# Side-chain edits in a nanobody against a YunG family protein

A phenylalanine at the end of a helix, next to an isoleucine, marks the site considered here on a YunG family protein from Bacillales. The binder is a 122-residue nanobody. All structures and binding outcomes below come from computation, and none has been measured.

Target sequence: MNNINHEKILKALFEAWSIESSSKWTVSNPASGQCGVTAIVIQEIFGGEIVRTKISDGAWHYYNEIHHRRYDFTESQFDVAPQYEDIRSTREEAFSDTNLDQYTYLIKSFKNALGMV

Starting nanobody sequence: QVQLVESGGGSVQPGESLRLSCQASGRGFSEMIMAWYRQAPGKQRELVARIVTDDIIIYGDSAWGRFTISRDNTRNTVYLQMTSLNVEDTAVYYCNGLNLADSPDERPYHYWGRGTQVTVSS

Modelled complex:
Amino acid sequence: MNNINHEKILKALFEAWSIESSSKWTVSNPASGQCGVTAIVIQEIFGGEIVRTKISDGAWHYYNEIHHRRYDFTESQFDVAPQYEDIRSTREEAFSDTNLDQYTYLIKSFKNALGMV
Amino acid sequence: QVQLVESGGGSVQPGESLRLSCQASGRGFSEMIMAWYRQAPGKQRELVARIVTDDIIIYGDSAWGRFTISRDNTRNTVYLQMTSLNVEDTAVYYCNGLNLADSPDERPYHYWGRGTQVTVSS
């Protein structure tokens, strides 16, 4: 099987996300505002590309393409899934959606949730 | 700070098996994400397998179904079991260790071994 274990990764992300990884985090919407920082962390650990699409308010939504498959780990933040255009993006573009403190937090919390520490 | 040394390469005939080993020295092996890459002549280096945890493993397209990555943290060793080898598997195989950044001004850092040659020919 050449697929990543999507369900285990998503479970770990839900455990890792907090107000420290996004100021929009809530208990009822933990993925809110997490797309840029999550896309970066996922790319660093699992490889692949960061991709993006425009959402209804004109902002960019960042997610991942790994082994030619789309993975939007923060899709749950939306009531209706975005129209995915899978436009190639970069770490630098996705980082504009986050900051160093949020990124450093998510790296540590996600490693911990995966059982790596 | 970490050194990676591959072994187990060699020459085999098509259809045969090999097991590669990568021994890590230094601290922090159990916290690293370990992987195998390969590079055939004239081609780009490509991922063969990455083990993030025992339950989360990523195989490259060329390795899927034939190769198995595993690790033994008590021996600071990662393995690549290769089966059903064919001539297209001829390459230098590199051990890789990824140490994720844990401070705001660092990026993830990759450690690389020097590689071990695998040659498949009749």
């Amino acid at each position: 099987m050449n697929n990543i274990n999507h369900e285990k990764i998503l479970k770990a992300l839900f455990e890792a996300w907090s107000i420290e990884s996004s100021s929009k985090w809530t208990v009822s919407n933990p993925a809110s505002g997490q797309c840029g920082v999550t896309a970066i962390v996922i790319q660093e650990i699992f490889g692949g590309e960061i991709v993006r699409t425009k959402i209804s308010d004109g902002a960019w939504h960042y997610y991942n393409e790994i082994h030619h498959r789309r993975y939007d780990f923060t899709e749950s933040q939306f009531d209706v899934a975005p129209q995915y255009e899978d436009i190639r993006s970069t770490r630098e573009e996705a980082f504009s959606d986050t900051n160093l403190d949020q990124y450093t937090y998510l790296i540590k919390s996600f490693k911990n949730a995966l059982g790596m520490v | 700070q970490v050194q990676l040394v591959e072994s187990g390469g060699g020459s085999v005939q098509p259809g045969e098996s090999l097991r590669l080993s990568c021994q890590a020295s230094g601290r922090g092996f159990s916290e690293m994400i370990m992987a195998w890459y390969r590079q055939a002549p004239g081609k780009q280096r490509e991922l063969v397998a990455r083990i993030v945890t025992d339950d989360i493993i990523i195989y490259g397209d060329s390795a899927w179904g034939r190769f198995t990555i595993s690790r033994d943290n008590t021996r600071n060793t990662v393995y690549l079991q290769m089966t059903s080898l064919n001539v297209e598997d001829t390459a230098v195989y590199y051990c890789n260790g990824l140490n994720l950044a844990d401070s705001p001004d660092e990026r993830p850092y990759h450690y690389w071994g020097r590689g071990t040659q695998v040659t498949v020919s009749s």

Numbering is sequential along each chain rather than by an antibody scheme. Every edit is in the binder, and each candidate is compared with the baseline, the best design up to that point.

## Arg50Asp, Ala101Tyr, Asp102Leu and Pro108Arg

In CDR2, Arg50 grazes target Ile45, Phe46 and Gly47. In CDR3, Ala101 lies near target Tyr103 and Ile107, Asp102 lies near target Thr104 and Lys108, and Pro108 rests against target Glu44. Calculations indicate that these edits strongly disfavor complex formation. No reliable pose emerges, and the loss cannot be assigned to any one edit. The baseline stays.

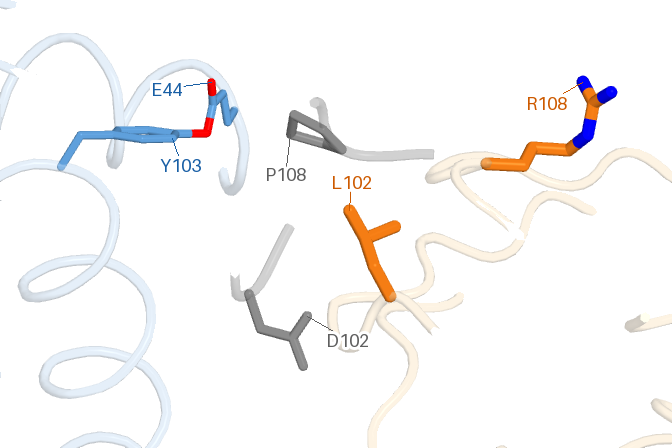
Pro108Arg and Asp102Leu, laid onto the earlier pose near target Glu44 and Tyr103, with old side chains gray, new ones orange and target residues blue. The close-ups each come from a single predicted structure, whose polar contacts are dashed; the text goes by what most predictions agree on, which may be fewer bonds.

## Ile33Thr

Ile33 in CDR1 sits against target Ile45 and Met116. Applied to the baseline, Ile33Thr is predicted to impair binding severely, and it is dropped. The complex no longer has a well-defined arrangement. Threonine keeps the branched shape but is smaller and carries a hydroxyl, so it probably covers these nonpolar neighbors poorly.

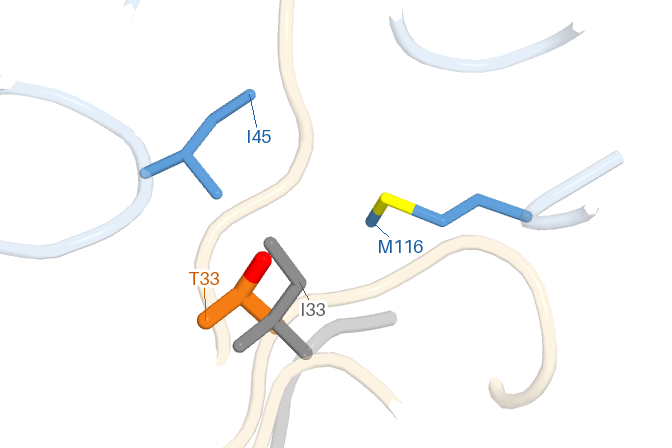
Ile33Thr with target Ile45 and Met116.

## Glu31Gly

Glu31 in CDR1 only brushes target Met116. Computed binding for Glu31Gly is essentially unaltered, and the baseline stays. Glycine makes faint contact with target Met116 and Val117, and the acidic side chain appears to contribute little.

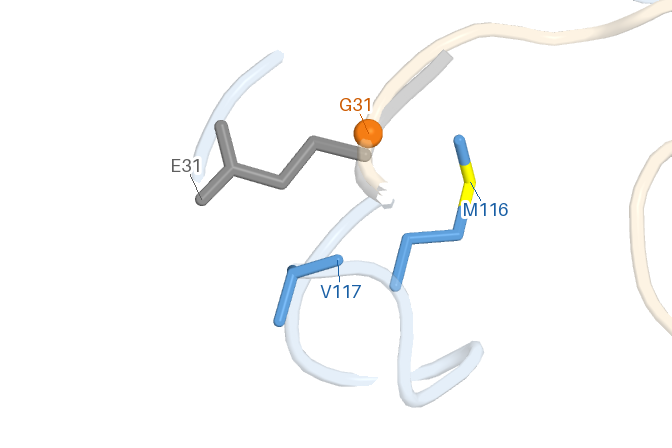
Glu31Gly with target Met116 and Val117.

## Asp102Gln and Pro108Lys

Asp102 lightly touches target Thr104 and Lys108, while Pro108 meets target Glu44. The pair renders the binder less potent in the model and is not kept. Neither new residue holds a steady contact, even though lysine could in principle pair with target Glu44. Binder Val52 gains target Met116, but binder Leu100 loses target Lys111. Removing the rigid proline may loosen CDR3, although that edit is not isolated.

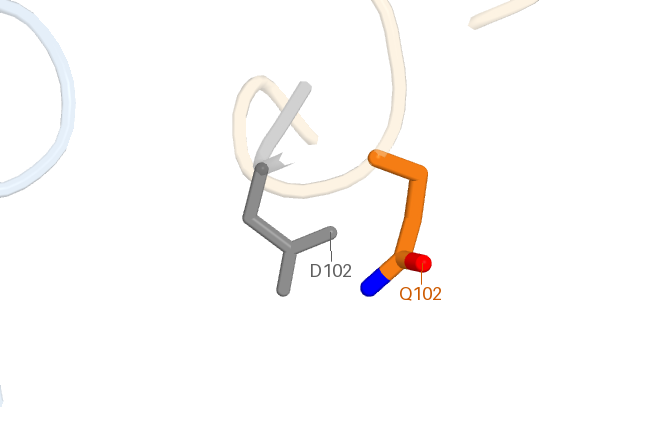
Asp102Gln, with no target residue close enough to be drawn.

## Val52Leu

Val52 in CDR2 nestles against target Ile45 and Phe46. The Val52Leu variant shows greatly reduced predicted binding and is discarded. It cannot be placed on the target with confidence. Since leucine is also nonpolar, its extra length or different branching is the likely problem, suggesting a closely fitted position.

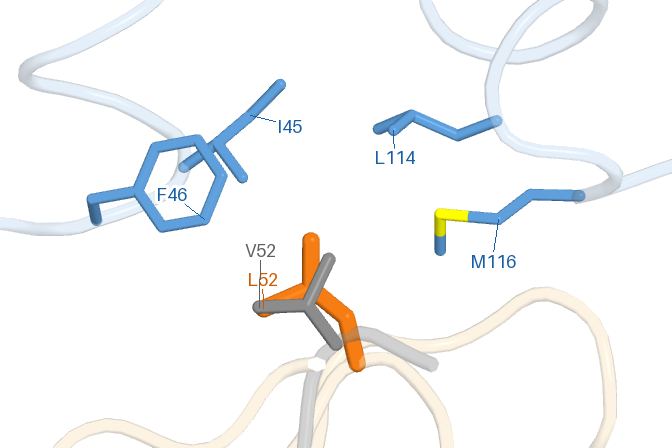
Val52Leu with target Ile45, Phe46, Leu114 and Met116.

## Ala101Ile and Pro104Ser

Ala101 skims target Tyr103 and Ile107, and Pro104 leans on target Leu100 and Thr104. This variant's modelled engagement likely remains steady, so the baseline stands. Ile101 reaches target Lys111, while Ser104 has no lasting contact. Binder Glu106 picks up target Leu100 and backbone hydrogen bonds to target Arg91 and Tyr103. The gains may simply offset the lost proline contacts.

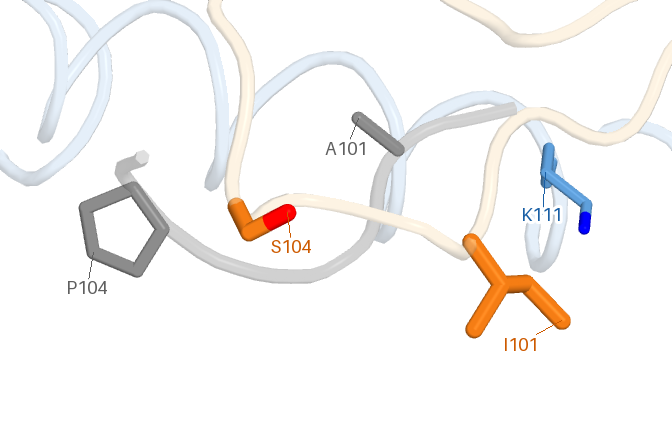
Ala101Ile and Pro104Ser near target Lys111, with the old binder laid onto the new pose.

## Thr53Trp and Pro108Val

Thr53 in CDR2 sits at the edge of contact with target Lys8, Leu114 and Met116, and Pro108 adjoins target Glu44. Calculations indicate that the pair heavily disfavors complex formation, and neither edit is kept. No dependable pose results. Tryptophan may be too bulky, or CDR3 may need its proline.

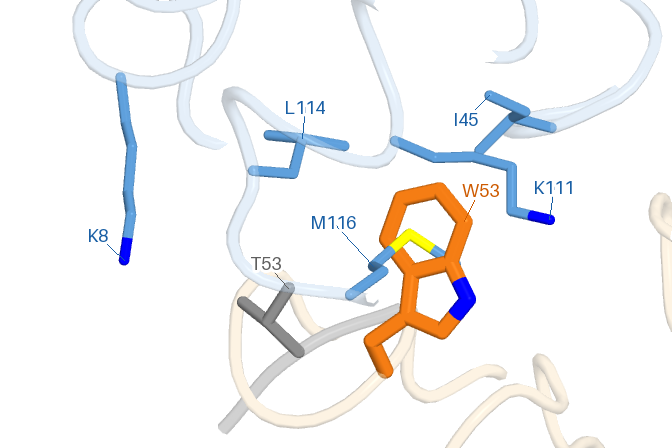
Thr53Trp laid onto the earlier pose, with target Lys8, Ile45, Lys111, Leu114 and Met116.

## Thr53Leu

Thr53 makes only glancing contact with target Lys8, Leu114 and Met116. Applied to the baseline, Thr53Leu is predicted to favor binding, and this candidate becomes the new baseline. Leucine settles against target Leu114 and Met116, plausibly covering nonpolar surface that threonine hardly reaches. Binder Arg50 also closes on target Phe46, and binder Asp61 hydrogen-bonds to target His67 and His68, while binder Ile56 loses target Lys8.

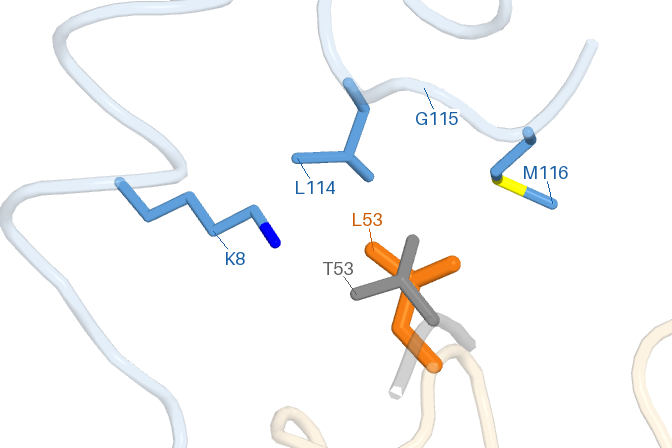
Thr53Leu with target Lys8, Leu114, Gly115 and Met116.

## Asp102Leu and Pro104Phe

In the current baseline, Asp102 forms a salt bridge with target Lys111, and Pro104 lies against target Leu100 and Thr104. Computed binding for the pair is tighter, and both edits are carried forward. Phe104 lodges among target Ile40, Arg91, Phe95 and Tyr103, with a backbone hydrogen bond to that arginine. Leu102 gives up the salt bridge, but lies along target Lys108 and makes a backbone hydrogen bond to target Thr104. An aromatic ring in a largely nonpolar hollow is a plausible source of the gain, though either edit may contribute.

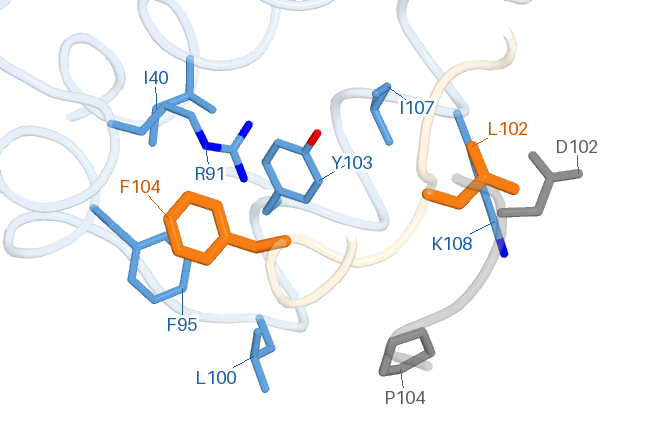
Pro104Phe and Asp102Leu with target Ile40, Arg91, Phe95, Leu100, Tyr103, Ile107 and Lys108, the old binder laid onto the new pose.

## Val52Ile and Phe104Pro

Val52 now touches target Ile45, Phe46 and Met116, while Phe104 occupies the hollow lined by target Ile40, Arg91, Phe95 and Tyr103. The pair is predicted to render the binder far less potent, and it is rejected. The placement of the binder becomes uncertain. Proline removes the aromatic contacts, but earlier designs held a pose with it, so enlarging Val52 may share the blame.

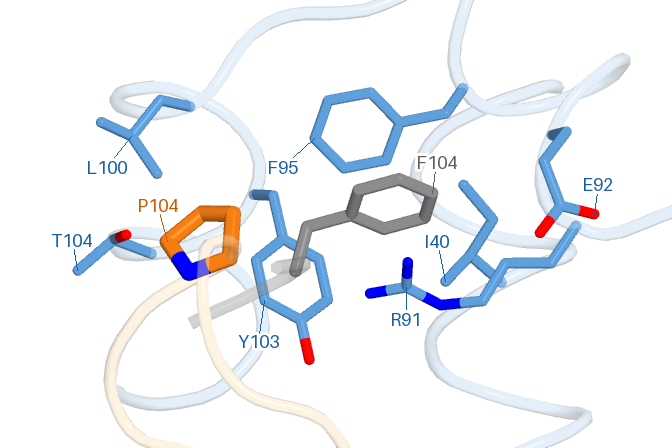
Phe104Pro with target Ile40, Arg91, Glu92, Phe95, Leu100, Tyr103 and Thr104.

## Leu53Ile and Phe104Gly

Leu53 covers target Leu114 and Met116, and Phe104 fills the hollow by target Phe95 and Tyr103. The variant shows reduced binding in the model, leaving the baseline in place. Ile53 contacts target Lys8 instead, Gly104 holds no stable contact, and binder Tyr59 loses its backbone hydrogen bond to target His67. Emptying the hollow is a likely cost, but the effect of Ile53 cannot be separated from it.

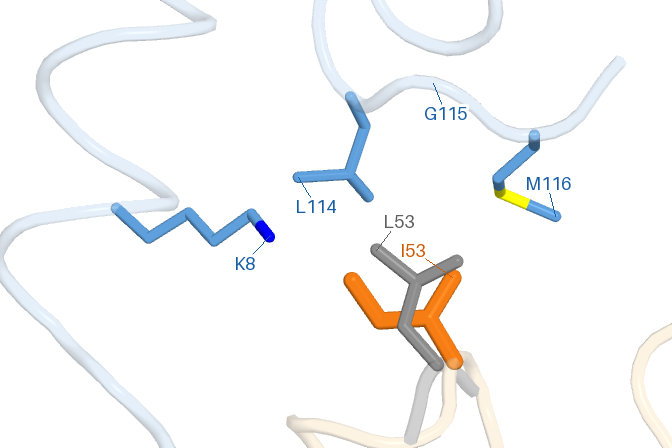
Leu53Ile with target Lys8, Leu114, Gly115 and Met116.

## Leu53Thr and Phe104Gly

The same residues are replaced: Leu53 beside target Leu114 and Met116, and Phe104 in its hollow. This variant's predicted engagement likely fades, and it is not adopted. Thr53 returns to marginal contact, and Gly104 again has no steady partner. Hydrogen bonds from binder Tyr59 to target His67 and from binder Asp61 to target His68 disappear. Both edits remove nonpolar contact, which probably explains the loss.

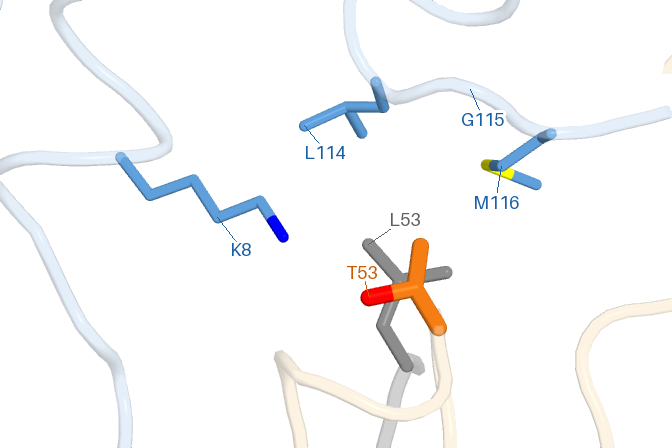
Leu53Thr with target Lys8, Leu114, Gly115 and Met116.

## Arg50Ile, Leu100Phe, Ala101Met and Arg107His

Arg50 grazes target Ile45, Phe46 and Gly47, and Ala101 grazes target Tyr103 and Ile107. Binder Leu100 presses against target Glu44, Ile45 and Lys111. Arg107 lies against the like-charged target Arg91 and forms a salt bridge with target Glu92. Calculations indicate that the set strongly disfavors complex formation, so the baseline stays. No trustworthy pose is found. Crowding at binder position 100 is one possible cause among several.

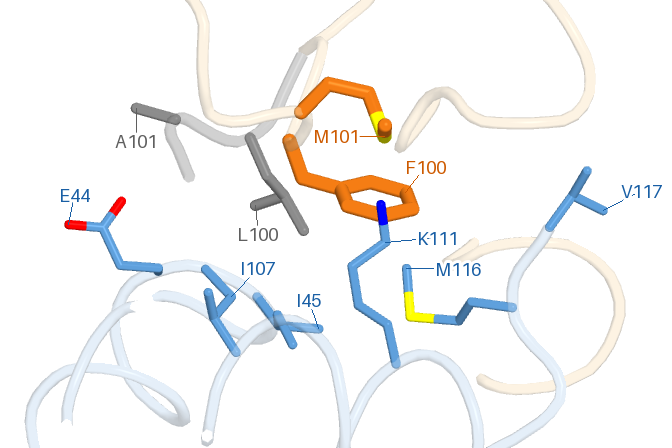
Leu100Phe and Ala101Met laid onto the earlier pose, with target Glu44, Ile45, Ile107, Lys111, Met116 and Val117.

## Val52Asn, Leu98Met, Leu100Pro and Glu106Gln

Val52 contacts target Ile45, Phe46 and Met116, and binder Leu100 contacts target Glu44, Ile45 and Lys111. Leu98 and Glu106 just reach target Glu44 and Arg91, respectively. Applied to the baseline, these edits are expected to weaken binding sharply, and none is kept. The complex is left unresolved. A polar amide at position 52 and a backbone-restricting proline at position 100 could each disrupt packing around target Ile45.

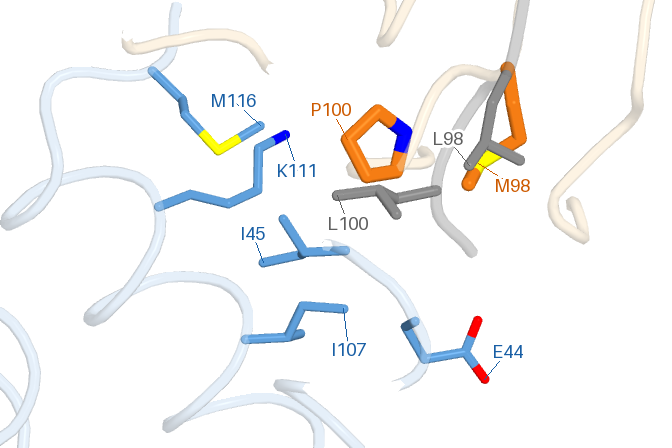
Leu100Pro and Leu98Met laid onto the earlier pose, with target Glu44, Ile45, Ile107, Lys111 and Met116.

## Ser30Trp, Leu53Gln, Ile57Asn and Tyr59Gln

Ser30 and Ile57 lightly touch target Val117 and Ile4, respectively. Leu53 rests on target Leu114 and Met116, and Tyr59 makes a backbone hydrogen bond to target His67. Computed binding for this set is weaker, and the baseline is retained. Gln53 hydrogen-bonds to target Lys8 and the backbone of target Leu114, and Asn57 pairs backbone to backbone with target Asn3. Trp30 and Gln59 make only slight contact, and binder Arg107 loses its salt bridge to target Glu92. The new hydrogen bonds, which compete with water, may not repay the lost interactions.

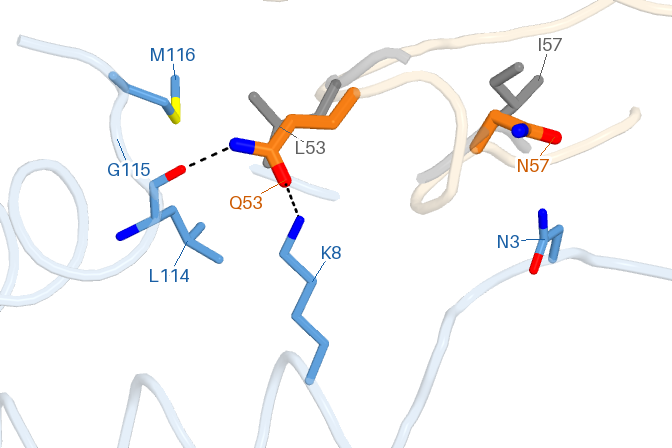
Leu53Gln and Ile57Asn with target Asn3, Lys8, Leu114, Gly115 and Met116.

## Ile33Lys and Asp105Asn

Ile33 abuts target Ile45 and Met116, while Asp105 in CDR3 brushes target Leu100. The pair renders the binder much less potent in the model and is set aside. No credible pose remains. A charge against this nonpolar patch is the likelier cause, in keeping with the result for Ile33Thr alone.

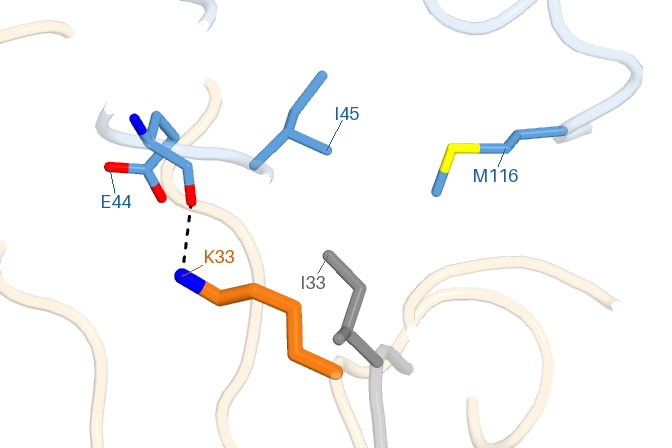
Ile33Lys with target Glu44, Ile45 and Met116.

## Leu53Ile, Ile58Leu, Tyr109Glu and His110Asp

Leu53 contacts target Leu114 and Met116, and Ile58 in CDR2 contacts target Ile4 and Phe46. Tyr109 and His110 in CDR3 have no persistent partner on the target. The variant shows improved predicted binding and becomes the baseline. Ile53 lies against target Lys8, and Leu58 keeps target Ile4 while exchanging target Phe46 for Ile66 and His67. Glu109 and Asp110 make no steady contact, so contacts do not explain any part they play.

Binder Ser30 gains a hydrogen bond to the backbone of target Val117, and binder Asp61 loses its bond to target His68. Binder Arg107 loses both its salt bridge with target Glu92 and its unfavorable approach to target Arg91. Repacking of CDR2 and relief of that repulsion may both help, but no edit can be credited alone.

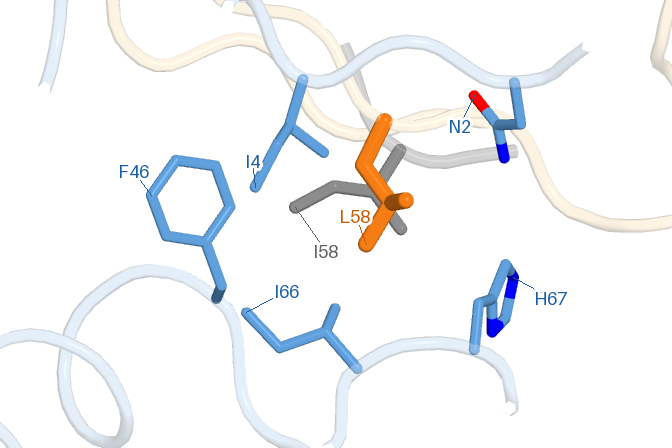
Ile58Leu with target Asn2, Ile4, Phe46, Ile66 and His67.

## The resulting design

This last candidate is the best overall, with a confidently modelled interface and far better predicted binding than the start. It carries Thr53Ile, Ile58Leu, Asp102Leu, Pro104Phe, Tyr109Glu and His110Asp.

Final nanobody sequence: QVQLVESGGGSVQPGESLRLSCQASGRGFSEMIMAWYRQAPGKQRELVARIVIDDIILYGDSAWGRFTISRDNTRNTVYLQMTSLNVEDTAVYYCNGLNLALSFDERPEDYWGRGTQVTVSS

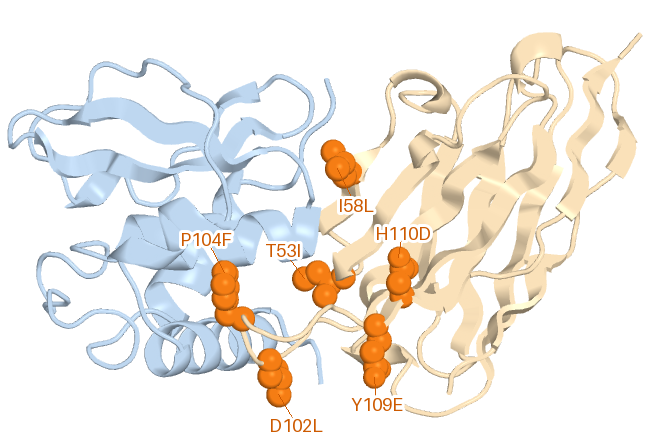
The whole final complex, with the target pale blue, the binder pale orange and side chains that differ from the start as orange spheres.

## What the predictions favor

The predictions favor closely fitted aliphatic side chains on the patch formed by target Ile45, Phe46 and Met116. Binder Ile33 and Val52 have the clearest support, since a single conservative edit to either is very costly. Binder Ile56 and Leu100 border this patch, and binder Asp55 forms a salt bridge with target Lys8, though Asp55 and Ile56 are never varied.

Around this core, the models prefer a medium-sized nonpolar residue at binder position 53, either leucine against target Leu114 and Met116 or, alongside other edits, isoleucine against target Lys8. They also favor an aromatic ring at binder position 104, among target Ile40, Arg91, Phe95 and Tyr103, together with binder Leu102 along target Lys108. Binder Leu58 extends the interface to target Ile66 and His67. The last three positions are supported only by combined edits.

The predictions argue against polar or charged residues at binder position 33, enlarging Val52, and stripping the ring from Phe104. Every candidate that replaces binder Arg50, Leu100 or Pro108 also fares worse, though always with other edits present. Added hydrogen bonds do not by themselves ensure a gain, and well-fitted nonpolar contact is the better guide to predicted binding at this site.